An exposed strand on a protein surface poses a chemical problem: its backbone groups are content in water, so a binder must replace their hydrogen bonds while also fitting the side chains around them. On this target, a flavin reductase like domain-containing protein from unclassified Flavobacteriales, those side chains mix lysines and polar loop residues with a small hydrophobic patch.

Target sequence: MRRPWNLIDVPVYSLITEDQCGNINMNICTYVSVSSLKPKTYCIAIDKTTKTYSNLSHNSLVVLQLLNKKNIQLVKILGKKSAYKYDKISYLKKNNFLNHISKLELLKYINSFISLNKKQIITTDTDHDLFIFTIDKYKVFSQENILTFQDLINNKIIL

Starting minibinder, 86 residues: SGDALVIVTITADDIVNDPELKRLFLQAEREARREGGTEEQIQENADFRFAQLVLEYVKSQGVKNVAIVVDVDDLKAARKELLGVN

All structures and binding effects here are computed, and it would take experiments to confirm them.

In the starting model, I68 and V70 in the binder's second strand pair backbone to backbone with target T123 and I121. The binder's third helix lies alongside, setting F48 against target Y53, L56, S57, K118, I121 and F131. Each variant is made from the running best, initially this design, and compared with it.

E44V+V66A is predicted to strengthen binding. On the third helix, V44 gives up the glutamate's salt bridge to target K118 but keeps its packing against H58, N59 and S60 and adds S57. Binder Q41 gains contact with target N59, binder N45 loses target H58, and strand position 66 stays at the fringe. A compact nonpolar side chain may be cheaper to bury here than a charge, though neither mutation is tested alone. Both carry forward.

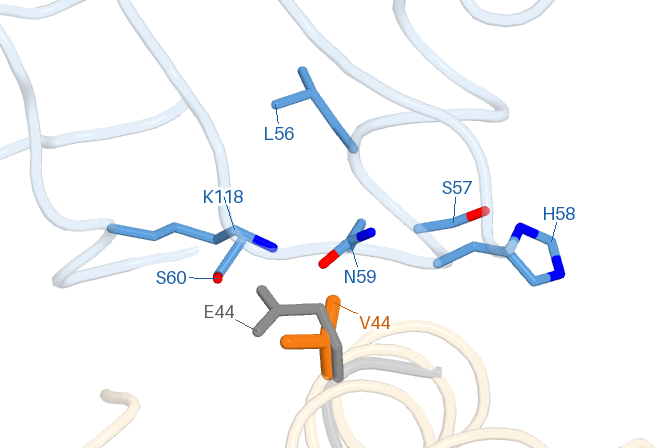
E44V beside target S57, H58, N59, S60 and K118, with the old side chain gray, the new one orange and target residues blue. Here and below, any dashes link polar atoms that lie close in one sampled model; only those that persist from model to model count as bonds in the text.

F48W+V70F is predicted to weaken binding. W48 forms a hydrogen bond to target Y53 but loses L56, K118, I121 and F131. On the strand, F70 keeps its backbone pairing while its packing shifts from target I121 to T123. The larger rings may fit poorly where helix and strand meet the target.

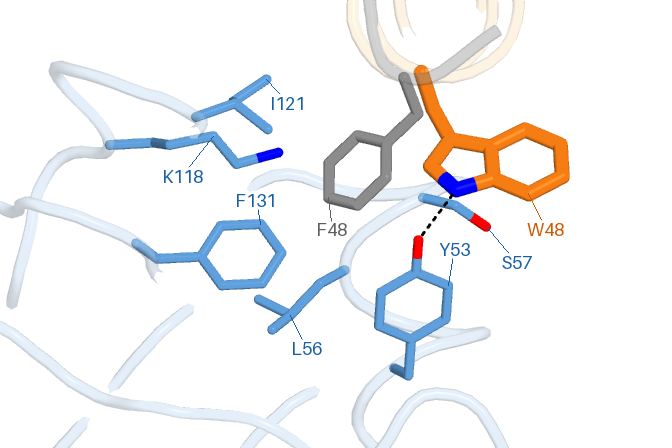
F48W with target Y53, L56, S57, K118, I121 and F131.

With Q41Y+L55Q, binding is predicted to weaken sharply. Y41, on the third helix, trades a hydrogen bond to the backbone of target Q20 for one to N59, and binder G36 also lets go of Q20. Further along, Q55 bonds to target T123 where leucine packed. The new polar contacts apparently do not repay these losses.

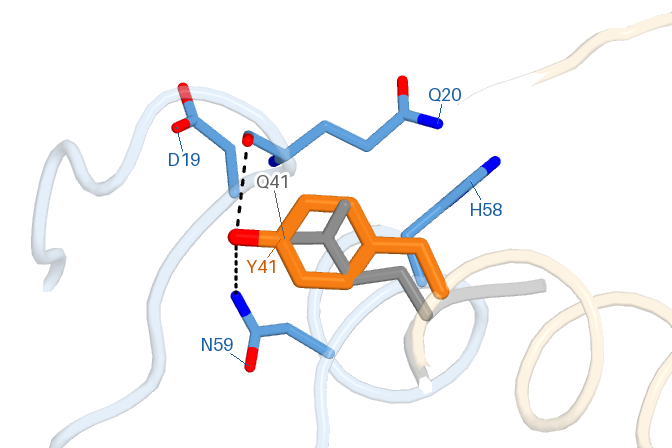
Q41Y near target D19, Q20, H58 and N59.

E35N+A51V is predicted to weaken binding greatly. In the second helix, the shorter N35 loses the hydrogen bond to target H58. V51 adds packing from the third helix onto target I121 and T123, but binder V70 stops packing against I121 and binder Q52 loses its bond to target Y53. The added bulk may displace its neighbors.

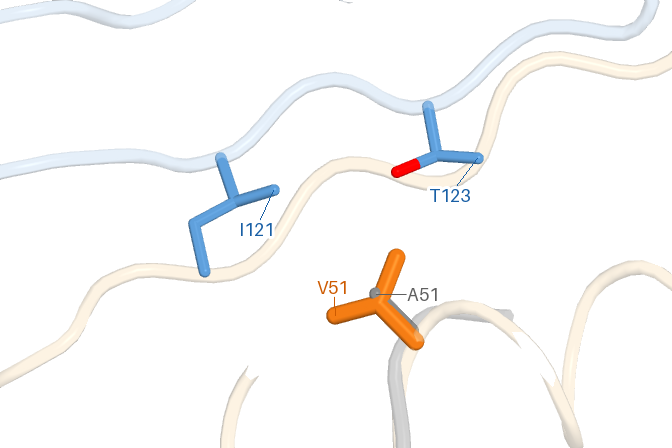
A51V beside target I121 and T123.

For D47K+A67M, the prediction is much weaker binding. In the running best, helix residue D47 only grazes target I121, and strand residue A67 only grazes I122 through T124. The variant has no reliable bound model, so contacts cannot say whether charge reversal or extra bulk matters.

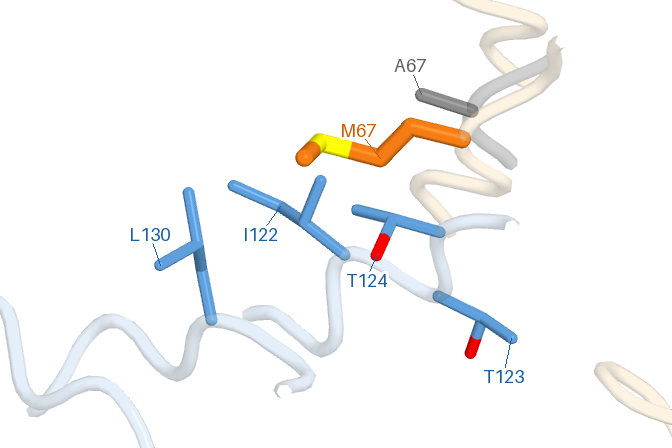
A67M laid onto the earlier pose, with target I122, T123, T124 and L130.

F48V+A66V is predicted to weaken binding severely, and the binder's placement becomes uncertain. Position 66 merely returns to its starting residue, so suspicion falls on V48, which is probably too short to span the target patch from Y53 to F131.

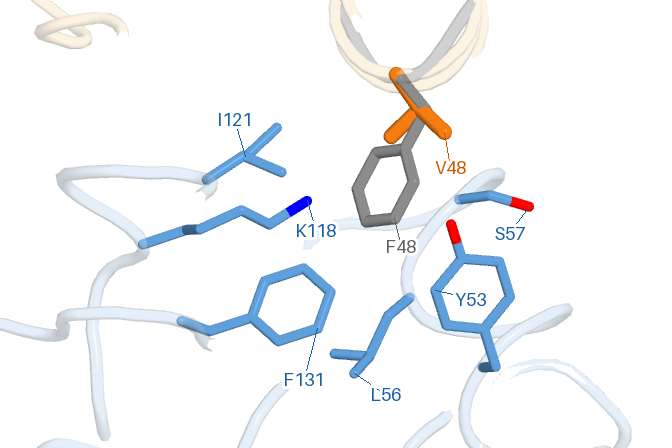
F48V overlaid on the earlier pose, near target Y53, S57, I121 and F131.

V69D+D73Y brings a large predicted weakening of binding. It removes the strand valine that packs against target I122 and the fourth-helix aspartate that pairs with target K119. No dependable pose emerges, but a carboxylate would plausibly be a poor neighbor for isoleucine.

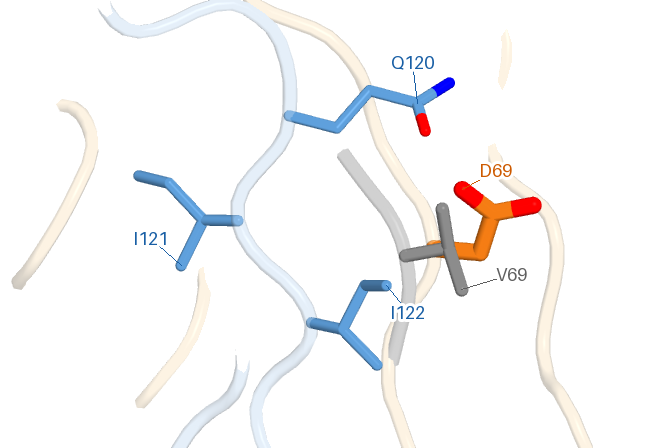
V69D laid onto the earlier pose, with target Q120, I121 and I122.

F48Y+K59P is predicted to weaken binding substantially. Y48 retains only target Y53 and S57 from the phenylalanine's contacts, and P59 loses the salt bridge to target D125. Binder N45 and Q52 lose hydrogen bonds too. The hydroxyl may be awkward to bury, and proline, lacking a backbone NH, may distort the third helix.

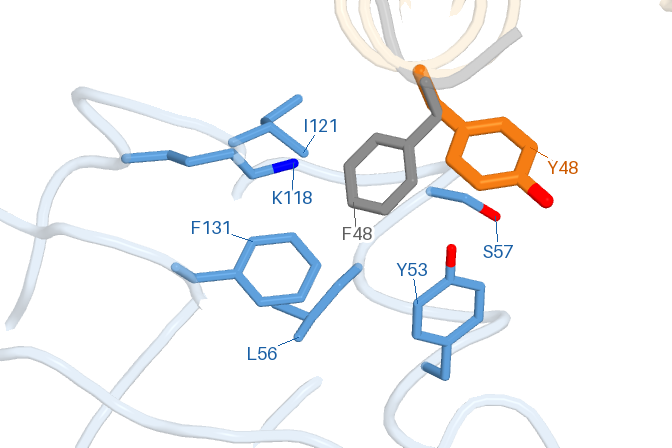
F48Y among target Y53, L56, S57, K118, I121 and F131.

Binding is predicted to weaken markedly with K59A+D73V. The salt bridges to target D125 and K119 both disappear, and neither replacement finds a lasting partner. A new hydrogen bond from binder D71 to target Q120 seems little compensation. The charge pairs may secure opposite ends of the target strand, though their separate worth is unknown.

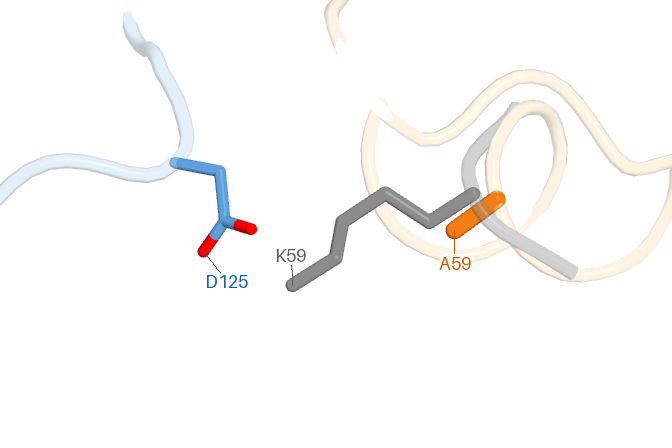
K59A and target D125.

E35Q+F48L is predicted to weaken binding by a wide margin. It neutralizes the side chain that bonds to target H58 and shrinks the one covering the hydrophobic patch. Either could be costly, and without a trustworthy bound structure the cause stays open.

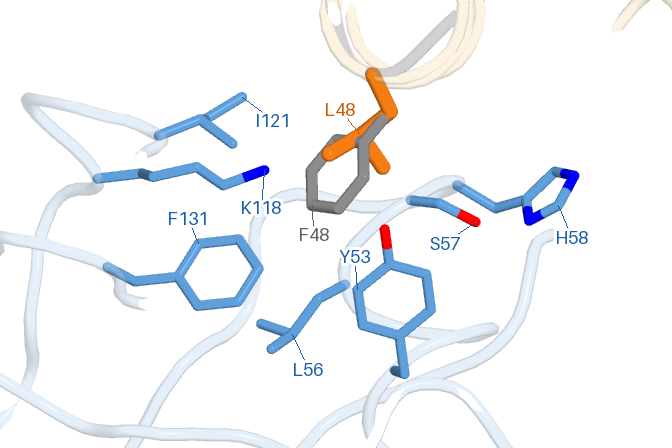
F48L overlaid on the earlier pose, with target Y53, S57, H58, I121 and F131.

F48M+L55M is predicted to strengthen binding. M48 keeps target Y53, S57, I121 and F131 while releasing L56 and K118, and M55 extends its packing from target T123 to T124. The backbone of binder A66 gains a hydrogen bond to target D125, although binder N45 loses one to S57. Flexible, unbranched methionines may let helix and strand settle together against the target. The two share the credit and join the running best.

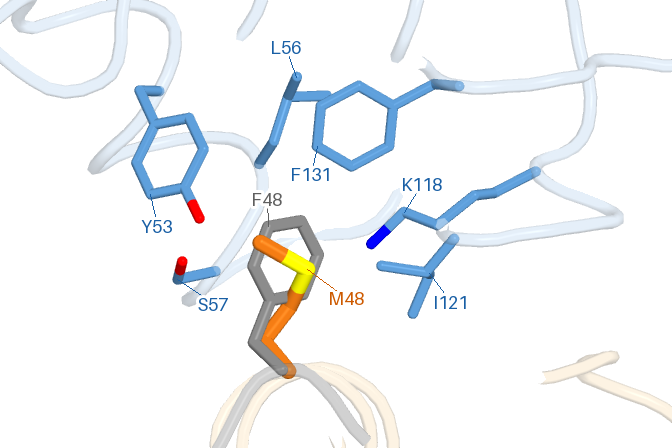
F48M with target Y53, L56, S57, K118, I121 and F131.

With Q41Y+I68F, binding is predicted to weaken greatly, and no bound arrangement is convincing. Tyrosine again replaces the amide that bonds to the backbone of target Q20. Binder I68 holds target T123 through its backbone, which phenylalanine could also do, so any harm there may come from bulk.

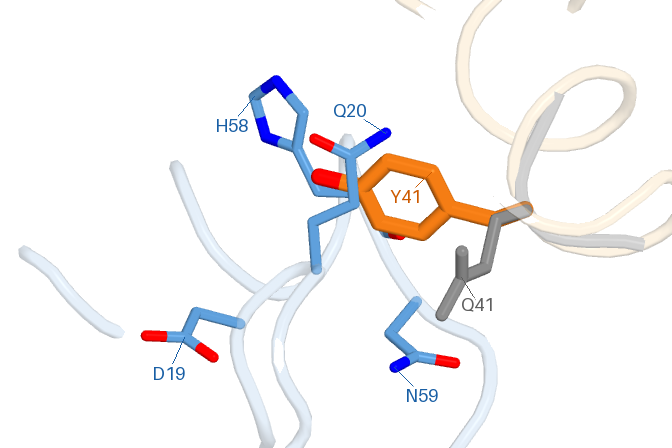
Q41Y laid onto the earlier pose, near target D19, Q20, H58 and N59.

M48I+V70L is predicted to weaken binding sharply. Both original side chains rest on target I121, and their replacements cannot be placed with confidence. Isoleucine branches next to the backbone and may lack methionine's reach into the patch.

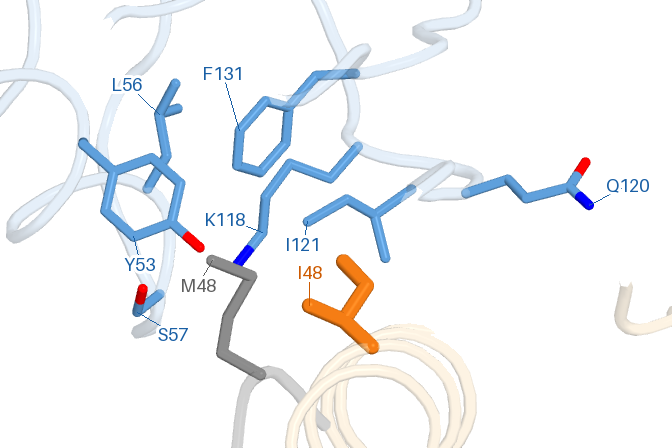
M48I beside target Y53, S57, I121 and F131.

Q41K+D47L gives much weaker predicted binding, again without a reliable pose. Lysine replaces the amide that bonds to target Q20, while leucine removes a charge lying loosely beside target I121. Both make the binder more positive, which might suit this lysine-bearing site poorly.

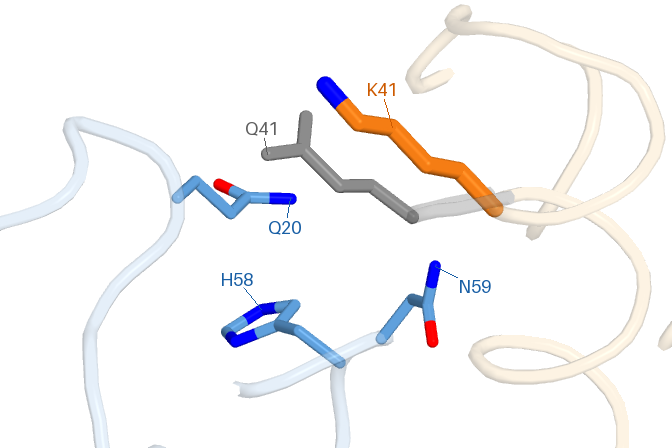
Q41K with target Q20, H58 and N59.

V70L+D73E is predicted to leave binding about the same, so the running best stands. L70 keeps its backbone bond to target I121 but loses the packing, and E73 no longer holds target K119. Those side-chain contacts appear dispensable here, which also points to M48I as the likelier problem in M48I+V70L.

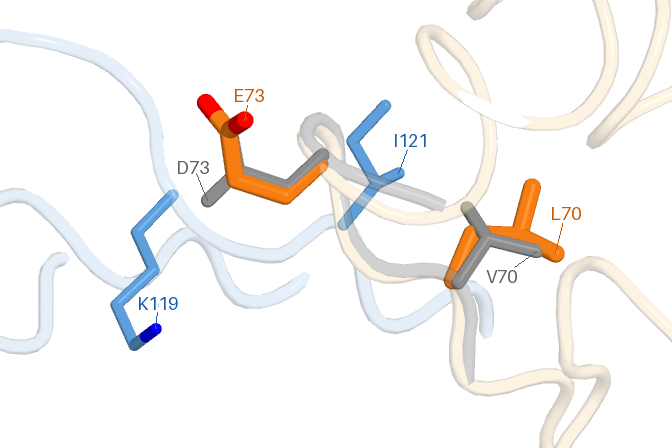
V70L+D73E beside target K119 and I121.

Q41F+D71E is predicted to weaken binding severely. Phenylalanine cannot supply the side-chain hydrogen bond to target Q20, and glutamate lengthens a strand residue that packs against target K119 and Q120 and pairs with the lysine's charge. The modelled pose is too uncertain to separate these effects.

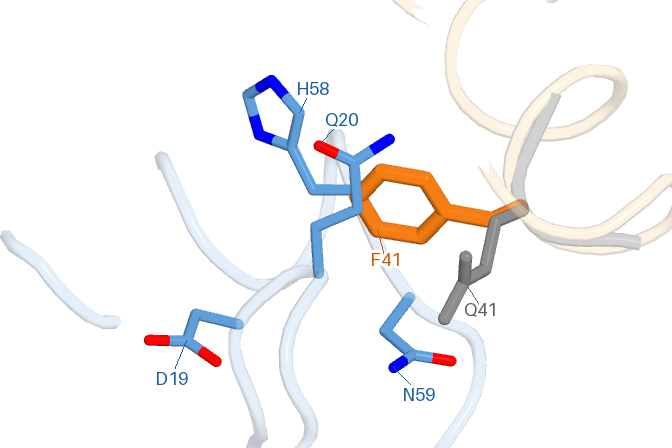
Q41F overlaid on the earlier pose, with target D19, Q20, H58 and N59.

The overall best design carries E44V+F48M+L55M+V66A. It is predicted to bind more strongly than the start, with a confidently modelled interface.

Final sequence: SGDALVIVTITADDIVNDPELKRLFLQAEREARREGGTEEQIQVNADMRFAQLVMEYVKSQGVKNAAIVVDVDDLKAARKELLGVN

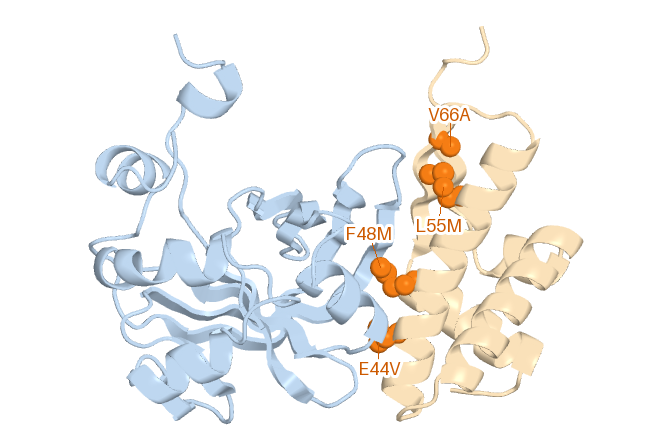
The final complex, with the target pale blue, the binder pale orange and side chains that differ from the start as orange spheres.

For this target, the predictions favor a binder that pairs with the exposed strand and lays a helix over the neighboring patch. Binder positions 68, 70 and 72 supply backbone hydrogen bonds to target T123, I121 and K119. On the helix, the favored set is a compact valine at 44 against target S57 through S60, methionine at 48 across Y53, I121 and F131, and methionine at 55 against T123 and T124, with alanine at 66 on the strand. These gains come in pairs, so individual contributions remain uncertain.

Around that center, the predictions favor keeping polar partners: binder Q41 for the backbone of target Q20, E35 for target H58, K59 for target D125, and D71 for target K119. Positions 70 and 73 tolerate a conservative pair of swaps. The changes to avoid, each seen only alongside another mutation, are larger rings or branched aliphatic side chains at 48, aromatics or lysine at 41, a charge at 69, proline in the third helix, and removing the charges at 59 and 73 together.